The target was the mobilization protein MbeD from Escherichia coli. Its binding site ran along a helical face on which leucines and aromatic side chains were interspersed with glutamates and glutamines. All structures and binding effects described here were computed, and none was tested in an experiment.

Target sequence: MTELETHLLNALEQLQQDYMQRLSEWESAFVELQKMFSLTQRDNAMLNERVMQLSQQVQHLSEQTERLSQLYSENWR

Starting design, an 82-residue minibinder: SARLLLSFLNGAIRAIEKEIRDKEAVEETIEEYVDNDEVRERALEKVGAVIDALERLKGVVSSFAAEVAEAIKAADDADDSD

Structure prediction before any mutation:
């Protein structure tokens, strides 16, 4: 193996090591970001359930208000 | 927002694909110009390891992008009411 060939293989080894470290760091960052996104989606689903429950309560109150308004107009004296 | 995140992830995928093409061009140069069989095989092995790592990273980012795209579609379907 010539001196030039040895220098080529050493340069490629350094390239490989530098890239593998950086790519491992990027992979970890994307995995962590994906985990954070998944947790956010779960929290949003929980909030949507609470909004649906509140919407049902508001509709019930609105129906009660209509009944009271109708009783008022029929029975005021 | 999820749309901004998806745009970022798609940009990352395109950048990774460019890195892969650049390293494949390095492989072509090694194949053409390195005459010693043992040196050529060892050089290709080192660049191939980098390409394999880039493909793995692309897989991770692509899986994430698909998850984000699905979440956007689900939100759009829920909001598309008449």
């Amino acid at each position: 193996m010539t001196e030039l060939e040895t220098h080529l293989l050493n340069a490629l080894e350094q390239l490989q090591q530098d890239y593998m470290q950086r790519l491992s760091e990027w992979e970890s960052a994307f995995v962590e970001l994906q985990k954070m996104f998944s947790l956010t989606q779960r929290d949003n689903a929980m909030l949507n359930e609470r909004v649906m429950q509140l919407s049902q309560q508001v509709q019930h109150l609105s129906e009660q208000t209509e009944r009271l308004s109708q009783l008022y107009s029929e029975n005021w004296r | 927002s999820a749309r901004l995140l998806l745009s970022f992830l798609n940009g990352a995928i395109r950048a990774i694909e460019k890195e892969i093409r650049d390293k494949e061009a390095v492989e072509e140069t090694i194949e053409e110009y390195v005459d010693n069989d043992e040196v050529r095989e060892r050089a290709l092995e080192k660049v191939g390891a980098v390409i394999d790592a880039l493909e793995r990273l692309k897989g991770v980012v692509s899986s994430f992008a698909a998850e984000v795209a699905e979440a956007i579609k689900a939100a759009d379907d829920a909001d598309d009411s008449d």

The binder's second helix supplied most of the starting interface. Its V39, R42 and K46 covered the target from M1 to E13, its A49 through V61 faced the stretch from Q16 to F30, and its F64, E67, V68 and A71 gathered around the target's F37. From the first helix, L5 reached the target's F37, F8 and L9 met F30, and E19 and K23 hydrogen-bonded to Y19. Each variant was made from the working design, the best one up to that point, and compared with it.

With L54->F, in the second helix, the binder was predicted to bind more tightly. Leucine had rested against the target's L23, whereas phenylalanine reached both L23 and Y19. Binder K46 also gained contact with the target's Q16, while binder E19 lost its hydrogen bond to Y19. The larger ring probably covered this nonpolar patch more fully, and F54 entered the working design.

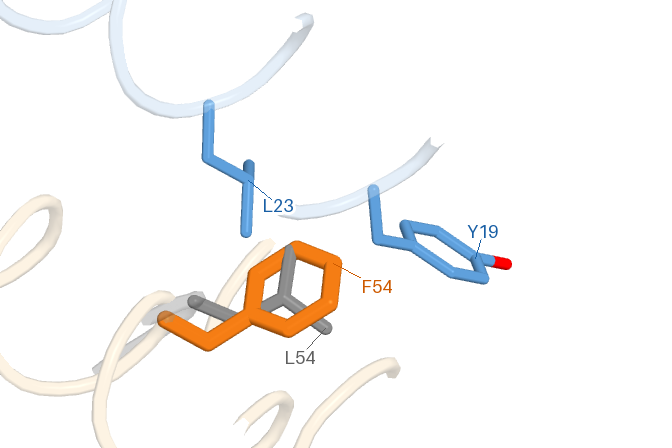
Binder L54->F, with the old side chain in gray, the new one in orange and target residues Y19 and L23 in blue. Throughout, dashed lines are the polar contacts of just the one model drawn; some don't hold up in repeat predictions, and the text doesn't count them.

The replacement E67->L, farther along the same helix, gave a variant predicted to bind more weakly. Glutamate had hydrogen-bonded to the target's Q34 and S38 while lying against F37. Leucine, whose side chain cannot form such bonds, kept contact only with Q34, and binder K23 also lost its hydrogen bond to the target's Y19. E67 was retained.

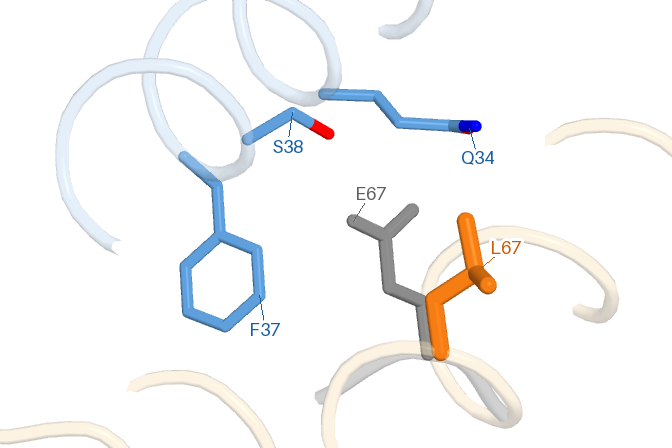
Binder E67->L beside the target's Q34, F37 and S38.

The L57->I variant, altered in the middle of the second helix, was also predicted to bind more weakly. Leucine had contacted the target's W26 and E27, but isoleucine met L23 and F30 instead. Other contacts shifted too: binder I16 gained W26, F8 moved from F30 to L33, and K46 no longer lay against E13 and Q16. Branching closer to the backbone may have changed how the helices sat together, so the leucine stayed.

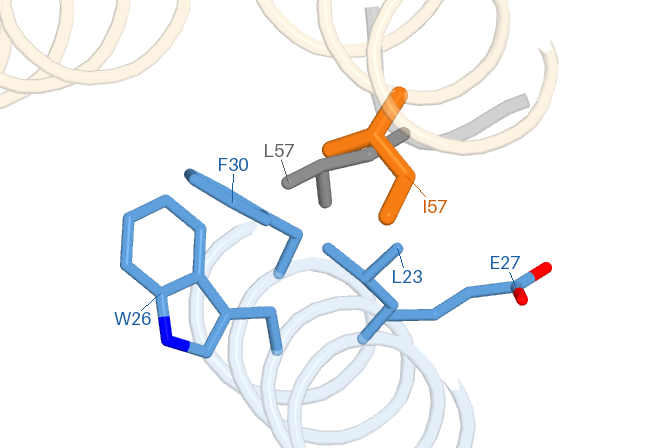
Binder L57->I among target residues L23, W26, E27 and F30.

Making V47->I in the second helix left predicted binding about the same. Valine had only grazed the target's L12, and isoleucine only grazed L15, so the added carbon apparently found little to cover. Binder A71 gained the target's Q41, while K23 lost its bond to Y19 and K46 its contact with Q16. The replacement was not kept.

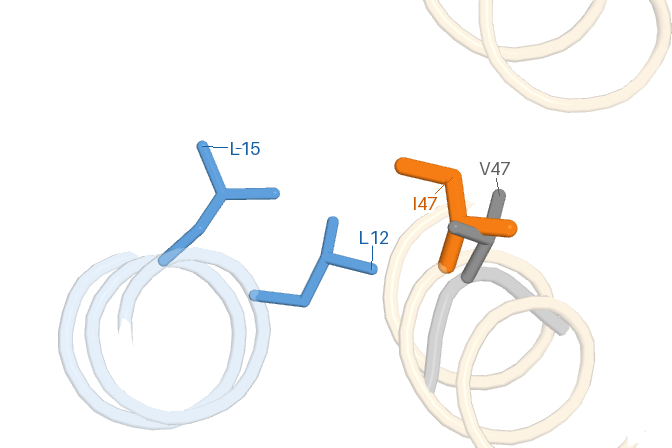
Binder V47->I near the target's L12 and L15.

T29->E, in the first helix, made no appreciable difference to predicted binding. Neither threonine nor glutamate had a lasting contact with the target, which probably left the new charge without a partner there. The working design kept T29.

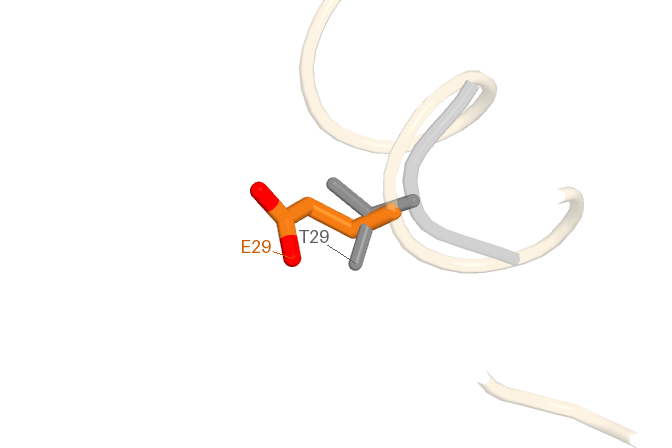
Binder T29->E, with no target residue near enough to be shown.

A variant carrying V50->I in the second helix was predicted to bind slightly more tightly. Isoleucine preserved valine's contacts with the target's Q16 and Y19 and extended to L15. Here the extra carbon seemed to reach a useful hydrophobic neighbor without disturbing anything else. I50 was carried forward alongside F54.

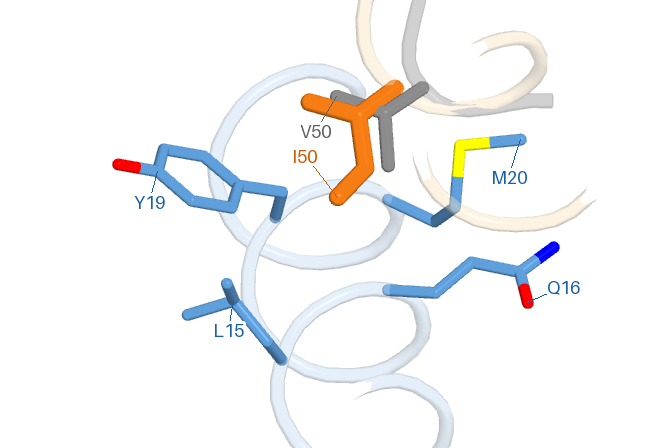
Binder V50->I with target residues L15, Q16, Y19 and M20.

After E67->A, the binder was predicted to bind about as tightly as before. Alanine gave up the hydrogen bonds to the target's Q34 and S38 and only brushed Q34 and F37. Those bonds therefore appeared dispensable, and their loss alone could not explain the earlier leucine result, which may have reflected an awkward fit of the branched side chain. E67 remained in the working design.

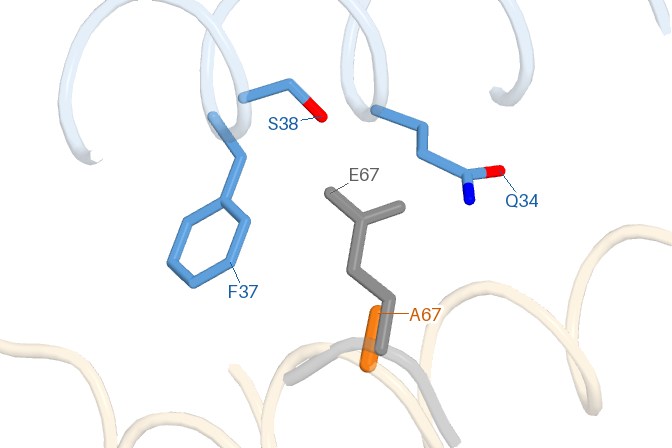
Binder E67->A facing the target's Q34, F37 and S38.

The first-helix replacement I30->V was predicted to make the design bind more weakly, though with some doubt. Isoleucine had been in marginal contact with the target's L12, and the shorter valine had no persistent partner. Binder K46 traded the target's Q16 for L9, L57 lost F30, and R56 gained a salt bridge to E27. These mixed changes offered no clear explanation, and I30 stayed.

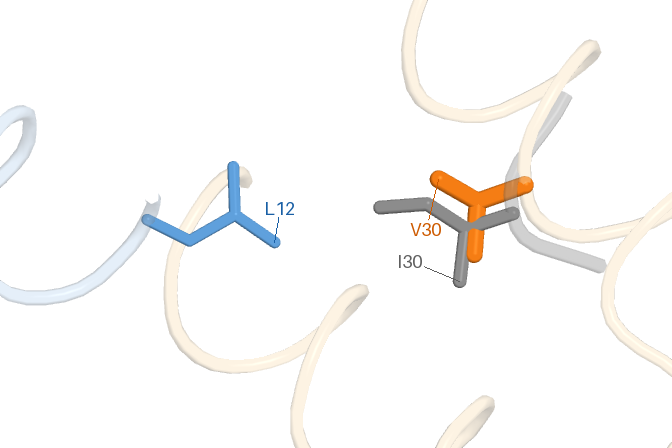
Binder I30->V near target residue L12.

Predicted binding was essentially unchanged by A49->T in the second helix. Threonine kept alanine's contact with the target's Q16 and added M20, while binder V47 met L12 and R56 formed a salt bridge with E27. The additional contacts did not translate into a predicted benefit, and the replacement was set aside.

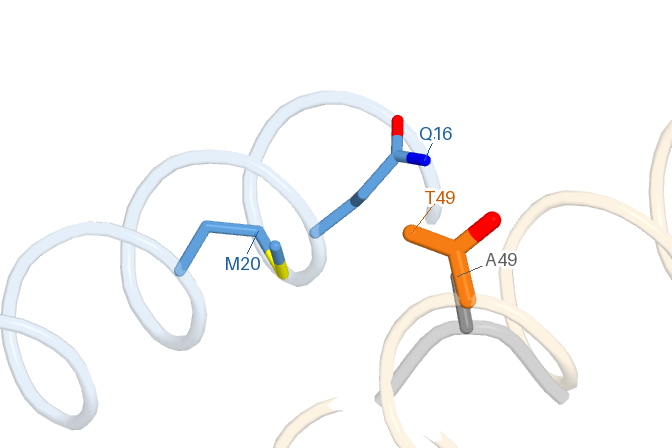
Binder A49->T beside the target's Q16 and M20.

With F54->Y, the design was predicted to bind more weakly. Tyrosine lay against the target's Y19 and L23 as phenylalanine had, but binder K23 lost its hydrogen bond to Y19 and K46 its contact with Q16. A hydroxyl is costly to shield from water without a bonding partner, which might explain why the purely nonpolar ring fared better. F54 was retained.

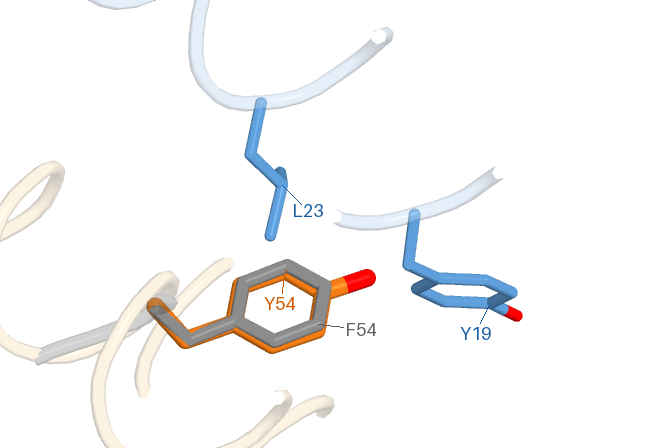
Binder F54->Y with target residues Y19 and L23.

A variant combining E19->G in the first helix with E41->R in the second was predicted to bind much like the working design. Binder E19 had only skimmed the target's Y19, and glycine made no lasting contact, nor did either residue at position 41. Elsewhere, binder A12 gained the target's F30 as L57 lost it, R56 paired with E27, and K46 lost Q16. Both replaced positions seemed peripheral, although their effects were not separated. Neither replacement was kept.

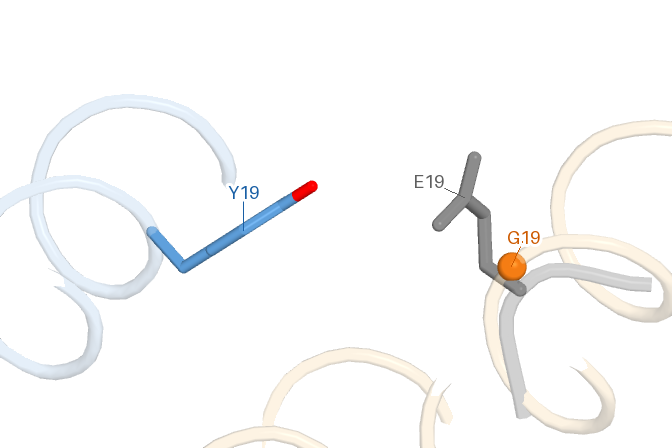
Binder E19->G near the target's Y19.

F64->M, in the second helix, produced a binder predicted to bind more weakly. Phenylalanine had spanned the target's L33, Q34 and F37, and methionine held L33 and Q34 but not F37. Binder E67 also lost contact with F37, and L57 with F30. The flexible chain may have supported the surrounding packing less well than the rigid ring, and it was not adopted.

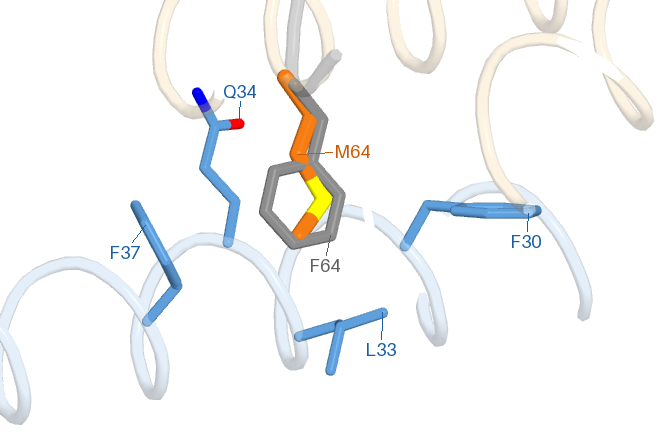
Binder F64->M among target residues F30, L33, Q34 and F37.

The variant with V39->W, near the beginning of the second helix, was predicted to bind more weakly. Tryptophan kept valine's contacts with the target's M1, E5 and L9, added L8 and hydrogen-bonded to the backbone of E5. Farther along, however, binder I50 lost the target's L15, A53 lost M20, and K23 lost its bond to Y19. Bulk at one end plausibly loosened the middle of the interface. V39 stayed.

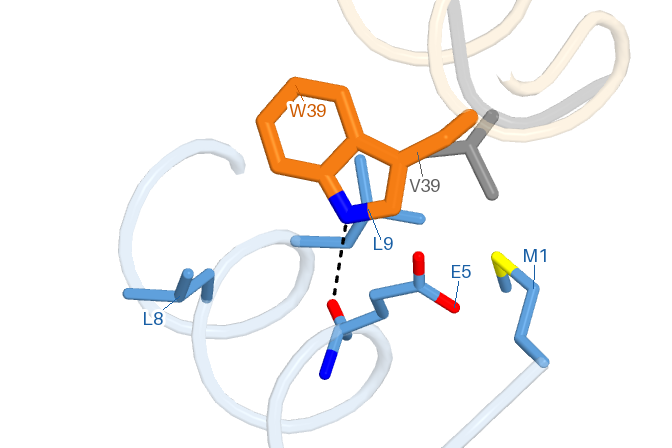
Binder V39->W beside the target's M1, E5, L8 and L9.

Together, K23->F in the first helix and F64->I in the second gave a design predicted to bind slightly more tightly. Lysine had touched and hydrogen-bonded to the target's Y19, whereas phenylalanine offered a nonpolar surface to both Y19 and L15. At position 64, isoleucine kept the target's Q34 and exchanged L33 and F37 for F30. Binder L5 picked up L33, and V47 settled against L12. Better hydrophobic coverage was a plausible cause, but neither replacement could be credited alone. Both joined the working design.

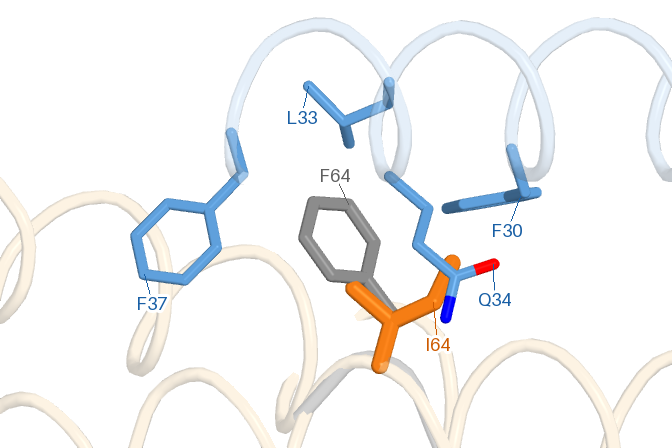
Binder F64->I with target residues F30, L33, Q34 and F37.

Reversing a first-helix charge with E19->K left predicted binding about level. Glutamate had scarcely reached the target's Y19, while lysine lay along it and formed a hydrogen bond. Binder F54 gained the target's W26, but F8 lost F30. The changes may have offset one another, or the new bond may have been worth little in competition with water. E19 was kept.

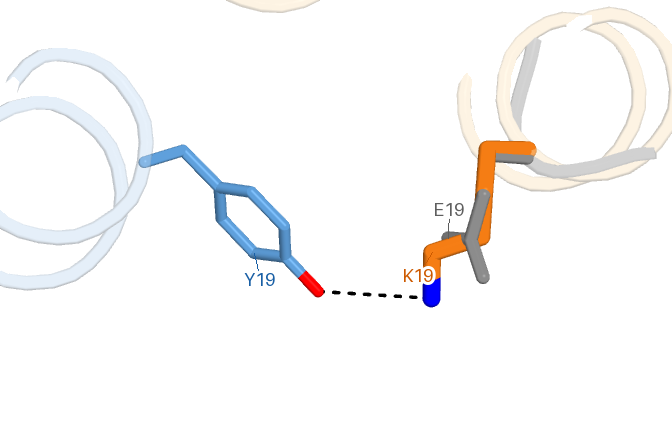
Binder E19->K next to target residue Y19.

The F23->R variant was predicted to bind far more weakly. Phenylalanine had covered the target's L15 and Y19, whereas arginine made only glancing contact with Y19. Binder F8, V47 and E67 also lost their respective contacts with the target's F30, L12 and F37. Charge alone seemed an incomplete explanation, since lysine had served here in earlier designs. Arginine apparently supplied neither the ring's packing nor lysine's hydrogen bond, and F23 stayed.

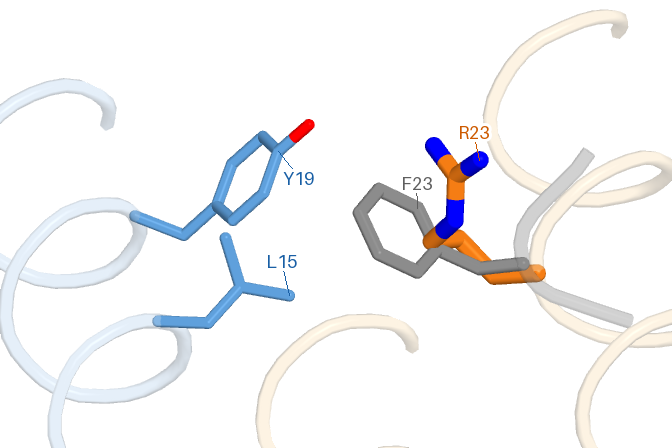
Binder F23->R beside the target's L15 and Y19.

The best design overall carried K23->F, V50->I, L54->F and F64->I. It was predicted to bind far more tightly than the starting design, with moderate confidence in the modeled interface.

Final sequence: SARLLLSFLNGAIRAIEKEIRDFEAVEETIEEYVDNDEVRERALEKVGAIIDAFERLKGVVSSIAAEVAEAIKAADDADDSD

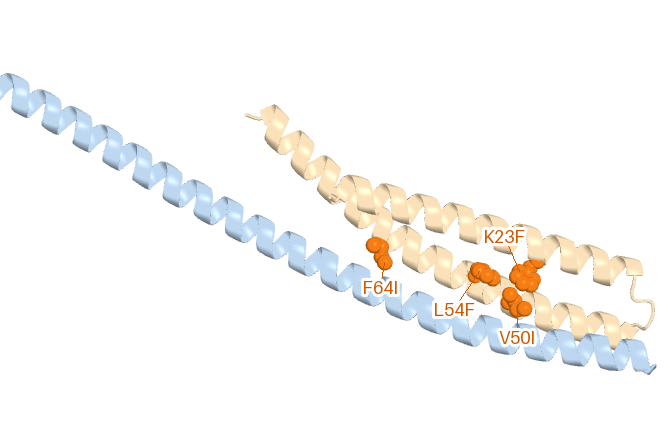
The whole final complex, with the target in pale blue, the binder in pale orange and the side chains that differ from the start as orange spheres.

The predictions favored a long helical binder with close nonpolar coverage of the target's L15, Y19 and L23. Phenylalanine at binder position 54 and isoleucine at 50 each helped there, and phenylalanine at 23 was favored jointly with isoleucine at 64, which met the target's F30 and Q34. Leucine suited binder position 57, against W26, E27 and F30. At one end, the binder's compact V39 met the target's first residues and K46 formed a salt bridge with E13. At the other, binder L5, V68 and A71 surrounded the target's F37, and position 67 accepted either glutamate or alanine.

The predictions disfavored arginine at binder position 23 most strongly, and also tyrosine at 54, isoleucine at 57, methionine at 64, leucine at 67, tryptophan at 39 and probably valine at 30. Peripheral charge changes did little, and extra contacts or hydrogen bonds were no guarantee of tighter predicted binding. The favored side chains filled the target's central hydrophobic patch while leaving the rest of the interface seated.